# Substitutions in a minibinder against a Bet v I/major latex protein domain

The target was a Bet v I/major latex protein domain-containing protein from Sporadotrichida. Its site consisted of a helix near the C-terminus and the loops beside it. All structures and binding outcomes here were computed, and none was checked by experiment.

Target sequence: MVELHRQGSTVPVSCHQVESSVLPIALEKAWGLFKSLQLEKVVPGKVSATSFTSGGPGQLDSVIEITYTDGAKWVLRINELSELNHSVGYQVLTTEPSHSVTSILGQILLKSVSDEGHTFVEWITDFSNDADATVVTDQKYKKLEFFAELKKNLSSQ

Starting binder, 68 residues: QSLEERFELAAFMHRRFLRYMRENPEEARPQLADYRALLEAQAREFGRASPEYEPRFREFFEELRRLQ

Predicted complex (target, then binder):
Amino acid sequence: MVELHRQGSTVPVSCHQVESSVLPIALEKAWGLFKSLQLEKVVPGKVSATSFTSGGPGQLDSVIEITYTDGAKWVLRINELSELNHSVGYQVLTTEPSHSVTSILGQILLKSVSDEGHTFVEWITDFSNDADATVVTDQKYKKLEFFAELKKNLSSQ
Amino acid sequence: QSLEERFELAAFMHRRFLRYMRENPEEARPQLADYRALLEAQAREFGRASPEYEPRFREFFEELRRLQ
């Protein structure tokens, strides 16, 4: 990891970010929650709506707009979808508020935890070298907030 | 992207960070020192570009203090 030598800033910037969690639900159920990226169905307190502007759920190259309850909007193109590997990947196309980062790629990968039949979720984000610490940290907190809300929702079932 | 536009983006993101910490105090506790360092560094960076920006970070420092 050489991020300290790649920046003009004094704050370290990671090009590869991973946030993870273990969910108390079976792999099949968790995959159903994540695979279409219709996140308002999962965490309605943080995501107010999603809308496919091209394609639809379960379709490679679909474009989905995610509207957050704080007013942010993120438009993503689905660039990887594997039912076999329980993986969905995307490219960030546009955001409101906008940022100057050239490329943000995401991937959500699920694996079964054989003990108790739980699901391990990895949410991976890759940034181009021009990402600043604020954008990287924002992506971290969005995932942490998402996982916290999801676990609360699953516990109240 | 202008300095003001960069500040507006940063402010939006800081309000989101602080919301997460406020809503999840136990999970946020180990994050507070790193977040304060980020906020201090960014306040200084904007202040070097234009001194009038440094006091505009006061609201975030005040919210952070209330979380500790």
């Amino acid at each position: 990891m050489v991020e300290l030598h790649r920046q003009g800033s004094t704050v370290p910037v990671s090009c590869h970010q991973v946030e993870s969690s273990v969910l108390p639900i079976a792999l099949e159920k968790a995959w159903g929650l994540f695979k279409s990226l219709q996140l308002e169905k999962v965490v309605p307190g943080k995501v107010s709506a999603t809308s496919f502007t091209s394609g639809g759920p379960g379709q490679l190259d679909s474009v989905i707009e995610i509207t957050y309850t704080d007013g942010a909007k993120w438009v993503l193109r689905i660039n990887e979808l594997s039912e076999l590997n329980h993986s969905v990947g995307y490219q960030v196309l546009t955001t409101e508020p906008s940022h100057s980062v050239t490329s943000i790629l995401g991937q959500i990968l699920l694996k079964s935890v054989s003990d108790e039949g739980h699901t391990f979720v990895e949410w991976i984000t890759d940034f181009s070298n021009d990402a600043d610490a604020t954008v990287v940290t924002d992506q971290k907190y969005k995932k942490l907030e998402f996982f916290a809300e999801l676990k609360k929702n699953l516990s109240s079932q | 992207q202008s300095l003001e536009e960069r500040f507006e983006l940063a402010a939006f993101m800081h309000r989101r960070f602080l919301r997460y910490m406020r809503e999840n105090p136990e999970e946020a506790r180990p994050q507070l020192a790193d977040y304060r360092a980020l906020l201090e560094a960014q306040a200084r960076e904007f202040g070097r570009a234009s001194p009038e920006y440094e006091p505009r970070f006061r609201e975030f420092f005040e919210e952070l203090r209330r979380l500790q």

The target helix ran through Ala133 to Lys152, mixing charged side chains with Thr134, Thr137, Tyr141 and Leu144. Target Lys46, Asp70, Ala72 and Pro97 lay alongside. The binder met this surface with its first two helices. Each mutant was built from and compared with the reference, the best design up to that point.

## Mutant 1: L9I, R19I, E23I

With L9I, R19I and E23I, predicted binding was far weaker. Binder Leu9 had rested against target Pro97 and His99. Binder Arg19 had formed salt bridges with target Asp70 and Glu145, and binder Glu23 with target Lys46. The mutant could not be docked reliably. Isoleucine cannot pair with charges, a plausible cause, though the substitutions were not separated.

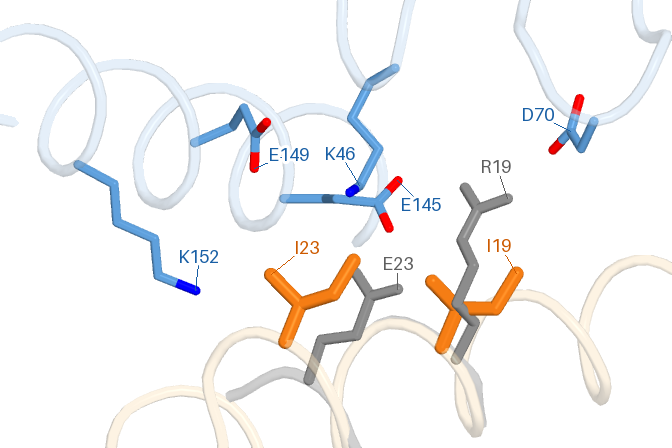
R19I and E23I laid onto the earlier pose near target Lys46, Asp70 and Glu145, with old side chains gray, new ones orange and target residues blue. Each close-up shows one of several predicted models, with close polar atoms joined by dashes; the text counts only contacts that most of the models share.

## Mutant 2: F12H

F12H ranked worse. Binder Phe12 had covered target Asp70, Ala72 and Pro97, whereas histidine reached only Pro97. The smaller, more polar ring probably covered this patch less well.

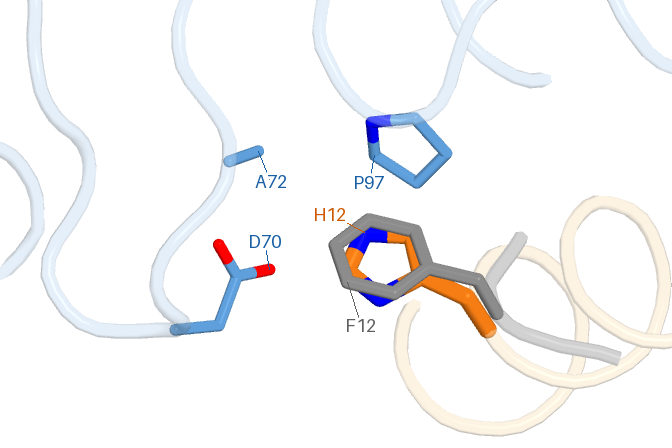
F12H beside target Asp70, Ala72 and Pro97.

## Mutant 3: F17Y

F17Y was predicted to be very harmful. Binder Phe17 had sat among target Thr134, Thr137, Asp138 and Tyr141, and no dependable pose emerged with tyrosine. The added hydroxyl may have lacked room or a hydrogen-bond partner.

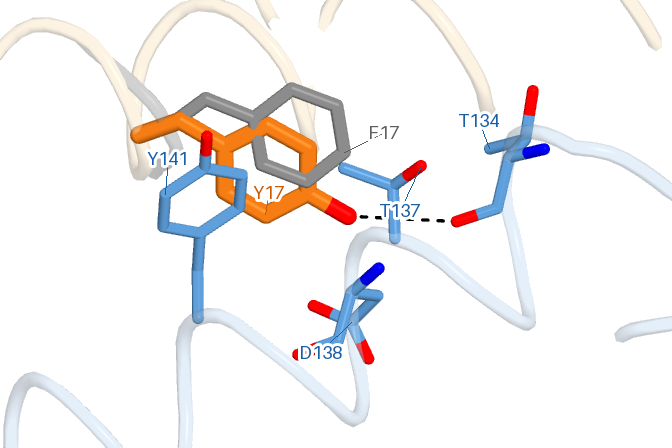
F17Y among target Thr134, Thr137, Asp138 and Tyr141.

## Mutant 4: F12K, M13N, L38Q

Combining F12K, M13N and L38Q gave a much poorer predicted binder, whose placement was uncertain. Besides the Phe12 ring, the binder gave up Met13, which had lain against target Thr134, Val135 and Asp138, and Leu38, against target Ala133 and Thr137. Losing so much nonpolar surface at once may have been the problem.

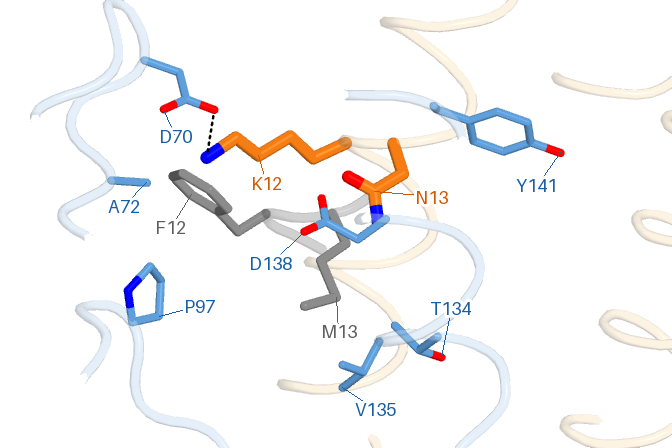
M13N and F12K with target Asp70, Pro97, Thr134, Val135 and Asp138.

## Mutant 5: F12M, R19L

Predicted binding weakened with F12M and R19L. Like histidine, binder Met12 retained only target Pro97. Binder Leu19 merely grazed target Lys46 and Glu145, without the arginine's salt bridges. Either loss could have mattered.

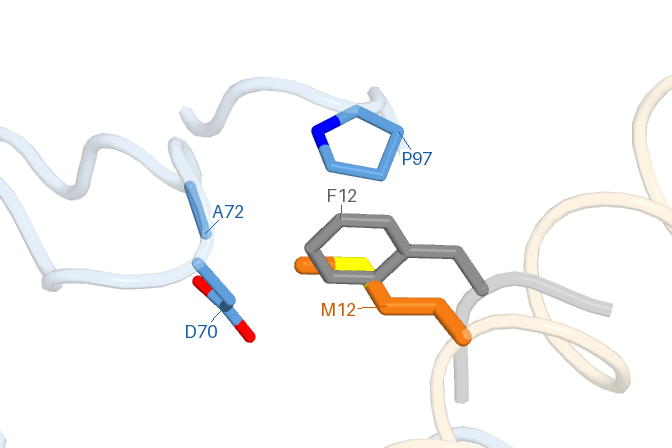
F12M beside target Asp70, Ala72 and Pro97.

## Mutant 6: Y20K

Y20K made a poorer predicted binder. Binder Tyr20, on the first helix, had lain across target Tyr141, Leu144 and Glu145. Lysine exchanged that packing for a salt bridge with Glu145, and the pose shifted. The new charge pair apparently did not repay the lost nonpolar contact.

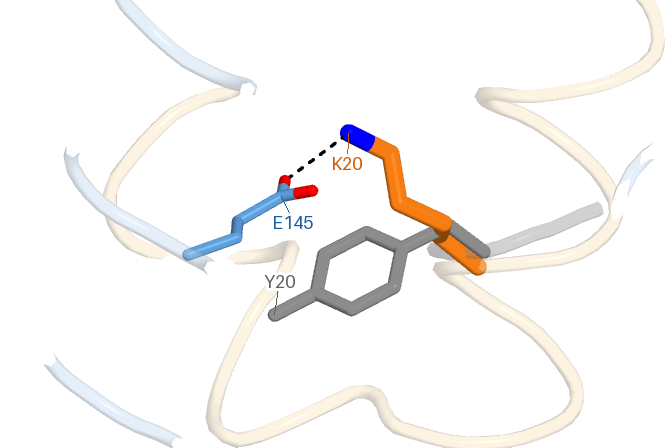
Y20K near target Glu145, with the old binder laid onto the new pose.

## Mutant 7: N24S

N24S ranked far better and became the reference. In the loop after the binder's first helix, serine hydrogen-bonded to target Lys152, as asparagine had. The backbone of binder Glu23 now also bonded to Lys152, and binder Arg19 reached target Lys46 and Thr69, while binder Phe17 lost target Thr134 and Thr137. A smaller side chain may have let the loop settle better, but the contacts did not fully explain the size of the gain.

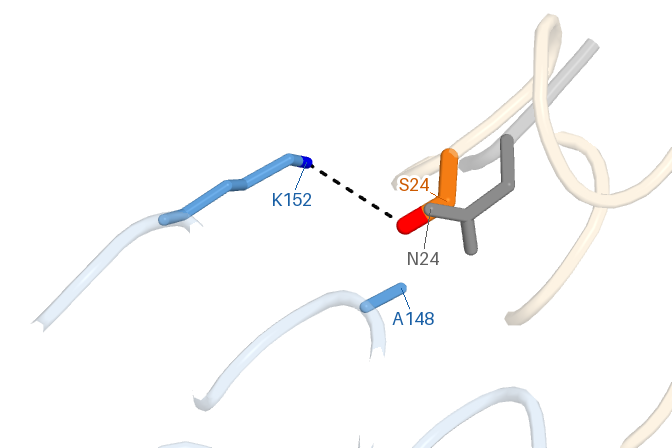
N24S near target Ala148 and Lys152.

## Mutant 8: Y20E, E27D

The pair Y20E and E27D left predicted binding much weaker. Binder Tyr20 had contacted target Leu144 and Glu145, and binder Glu27, on the second helix, target Ala148. The mutant had no credible pose. Glu20 would put a negative charge beside target Glu145, and the shorter Asp27 might fall short of Ala148.

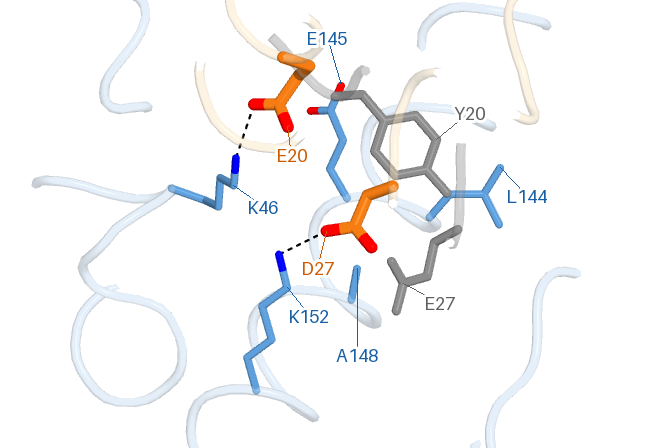
Y20E and E27D near target Leu144, Glu145 and Ala148.

## Mutant 9: A10L, Q31H, L38F

A10L, Q31H and L38F together gave a better predicted binder, and all were carried forward. Binder Leu10 settled against target Thr134, which alanine had only brushed. On the second helix, His31 kept the glutamine's contacts with target Tyr141 and Leu144, and Phe38 kept the leucine's with target Ala133, Thr134 and Thr137. Bulkier side chains may have fitted the target helix more fully, but no single substitution could be credited.

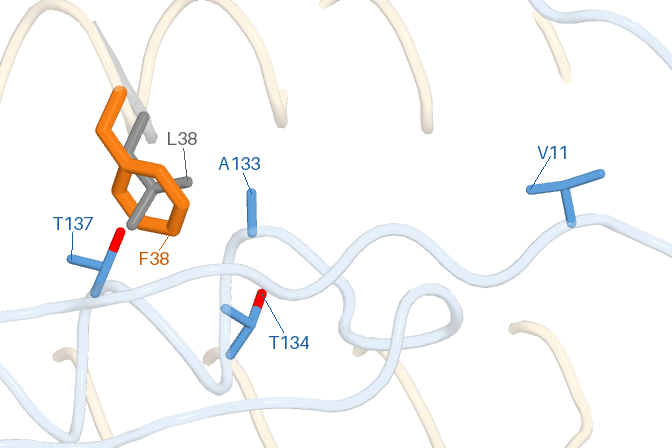
L38F against target Ala133, Thr134 and Thr137.

## Mutant 10: R16H

R16H was predicted to be harmful. Binder Arg16 had formed salt bridges with target Asp70 and Asp138 while leaning on target Lys142. Histidine engaged only Asp70, through contact and a hydrogen bond. Spanning these acids probably required arginine's length and charge.

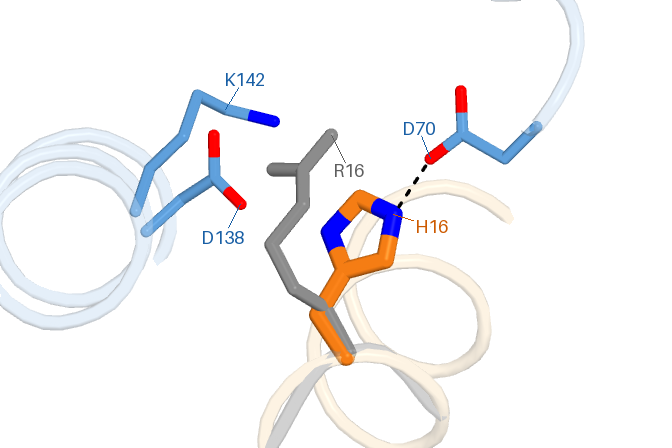
R16H near target Asp70, Asp138 and Lys142, with the old binder laid onto the new pose.

## Mutant 11: R16V, R19H

With R16V and R19H, the design ranked far worse. Binder Val16 touched target Tyr141 and Lys142, and binder His19 hydrogen-bonded to target Glu145. The arginines' salt bridges were gone, as was that between binder Glu23 and target Lys46. The acidic patch was left without positive partners from the binder, a likely reason for the drop.

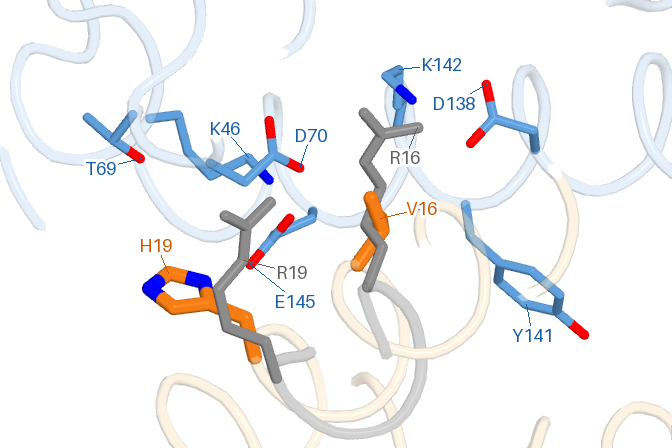
R16V and R19H near target Asp70, Asp138, Tyr141, Lys142 and Glu145.

## Mutant 12: F17M

F17M was predicted to be harmless and ranked about level, so the reference stood. By now binder Phe17 contacted only target Tyr141, and methionine did the same. Alongside F17Y, this suggested that nonpolar character mattered more here than a ring.

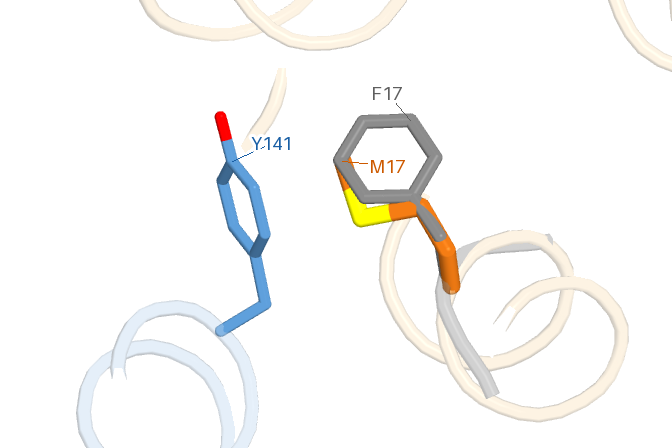
F17M beside target Tyr141.

## Mutant 13: M13E, Y20Q

Predicted binding was far weaker with M13E and Y20Q, and the binder's position could not be trusted. Binder Met13 had touched target Thr137 and Asp138, so glutamate there risked repulsion from the aspartate. Binder Gln20 also offered less nonpolar surface to target Tyr141 and Leu144 than tyrosine had.

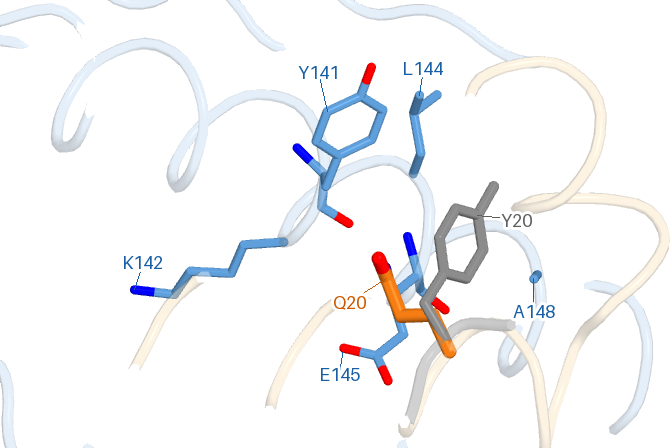
Y20Q laid onto the earlier pose near target Tyr141, Leu144 and Glu145.

## Mutant 14: M13T, Y20I

M13T with Y20I strengthened predicted binding, and this mutant became the reference. Binder Thr13 kept the contacts with target Thr137 and Asp138 and added a hydrogen bond to Asp138. Binder Ile20 preserved the packing against target Tyr141, Leu144 and Glu145. Binder Arg16 also gained target Tyr141 and a salt bridge with Glu145. The smaller side chains may have allowed a closer fit, though their separate effects were unknown.

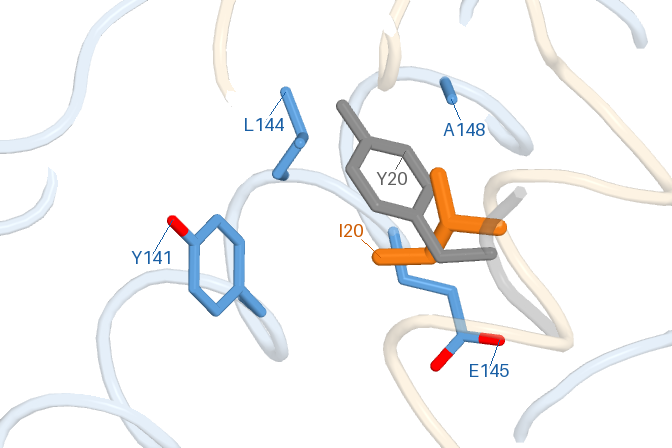
Y20I against target Tyr141, Leu144, Glu145 and Ala148.

## Mutant 15: L10N, F12K

L10N and F12K left predicted binding about unchanged and were not kept. Binder Asn10 replaced packing against target Thr134 with a hydrogen bond. Binder Lys12 traded the ring's contacts for a salt bridge with target Asp70, which binder Arg19 lost. These polar interactions may have offset the missing packing, so a ring at position 12 was not indispensable.

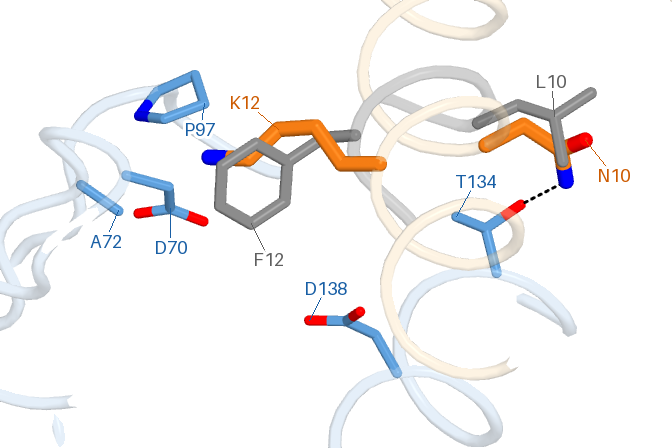
F12K and L10N near target Asp70, Ala72, Pro97 and Thr134.

## Mutant 16: F12W, I20Y

The mutant with F12W and I20Y ranked about the same as the reference, which was retained. Binder Trp12 covered target Asp70, Ala72 and Pro97 as phenylalanine had, and binder Tyr20 matched the isoleucine's contacts. This hinted that Thr13 had contributed more than Ile20 to the earlier gain, although the tryptophan clouded the comparison.

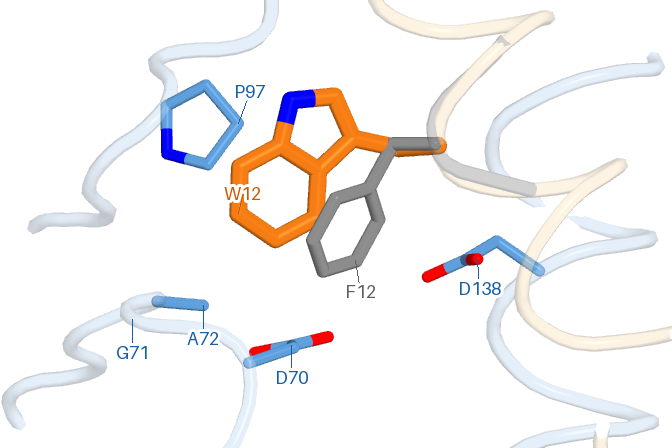
F12W beside target Asp70, Gly71, Ala72 and Pro97.

## Mutant 17: R16Q, E23Q

R16Q and E23Q yielded a poorer predicted binder. Binder Gln16 hydrogen-bonded to target Glu145 and the Lys142 backbone, and binder Gln23 to target Lys46, in place of salt bridges. Binder Thr13 also lost target Asp138. Removing the charge of binder Glu23 from beside target Glu145 and Glu149 apparently did not make up for these losses.

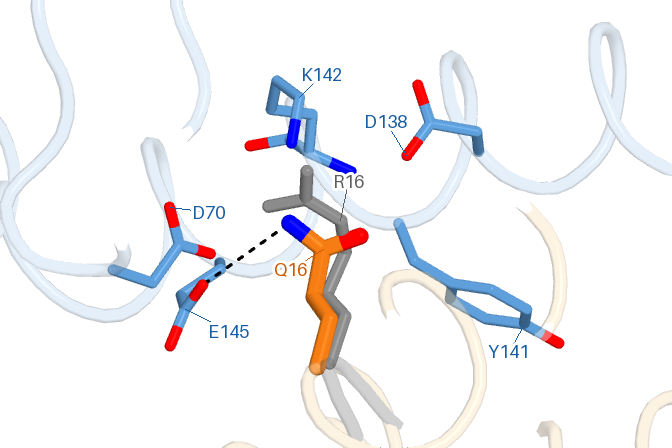
R16Q among target Asp70, Asp138, Tyr141, Lys142 and Glu145.

## Mutant 18: L10A

L10A made little difference to predicted binding, and leucine stayed. Binder Ala10 only skimmed target Thr134, so the leucine's fuller contact seemed dispensable. By inference, the gain in mutant 9 owed more to Q31H, L38F or both.

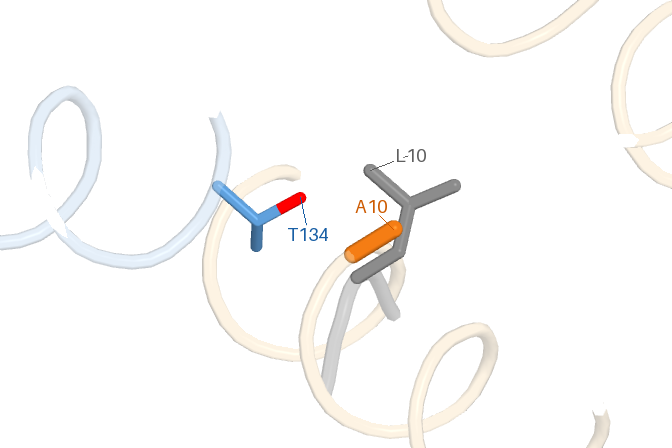
L10A beside target Thr134.

## Mutant 19: F12W, I20M, E23S

Together, F12W, I20M and E23S ranked worse. Binder Trp12 added contact with target Gly71, and binder Met20 kept the isoleucine's partners. Binder Ser23 retained the backbone hydrogen bond to target Lys152 but lost the salt bridge with Lys46, while binder Arg16 lost its own with target Asp70. The missing charge pairs were a likelier cause than packing.

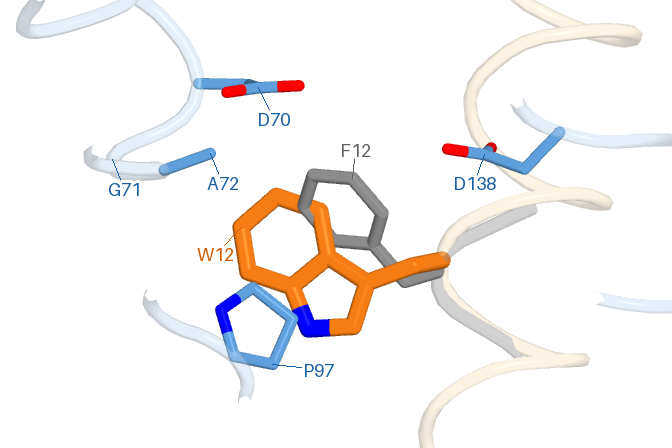
F12W near target Asp70, Gly71, Ala72 and Pro97.

## The best design

Mutant 14 was the best overall, carrying A10L, M13T, Y20I, N24S, Q31H and L38F. It ranked far better than the start, and its interface was predicted with confidence.

Final sequence: QSLEERFELLAFTHRRFLRIMRESPEEARPHLADYRAFLEAQAREFGRASPEYEPRFREFFEELRRLQ

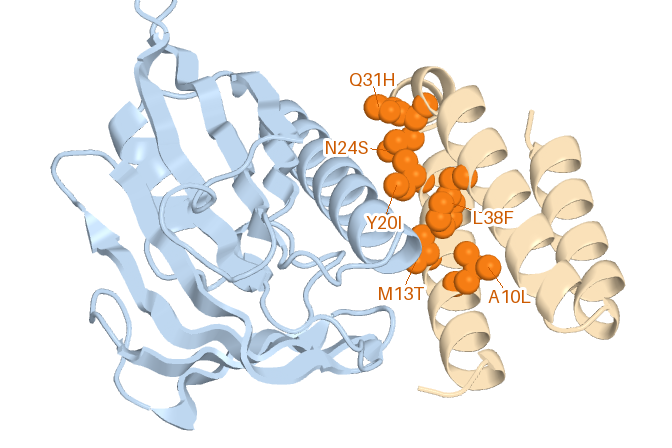
The final complex, with the target pale blue, the binder pale orange and side chains that differ from the start as orange spheres.

## What the predictions favored for this target

The predictions favored long, positive side chains facing target Asp70, Asp138 and Glu145. Binder Arg16 had the clearest support. Replacing binder Arg19, or Glu23 opposite target Lys46, also ranked worse each time, though always alongside other substitutions.

Around target Tyr141 and Leu144, the models preferred largely nonpolar binder residues: phenylalanine or methionine at position 17, and isoleucine or tyrosine at 20. Binder His31 and Phe38 extended the packing along the target helix. Binder position 12 suited a large aromatic ring over target Ala72 and Pro97, or possibly lysine paired with Asp70, while position 10 was permissive.

Small hydroxyl side chains suited binder position 24, where serine by target Lys152 gave the clearest single gain, and probably position 13, where threonine bonded to target Asp138.

The predictions argued against tyrosine at binder position 17, histidine at 12 or 16, and lysine at 20. Combinations that placed acids beside the target's acids, or stripped several nonpolar contacts at once, were also disfavored.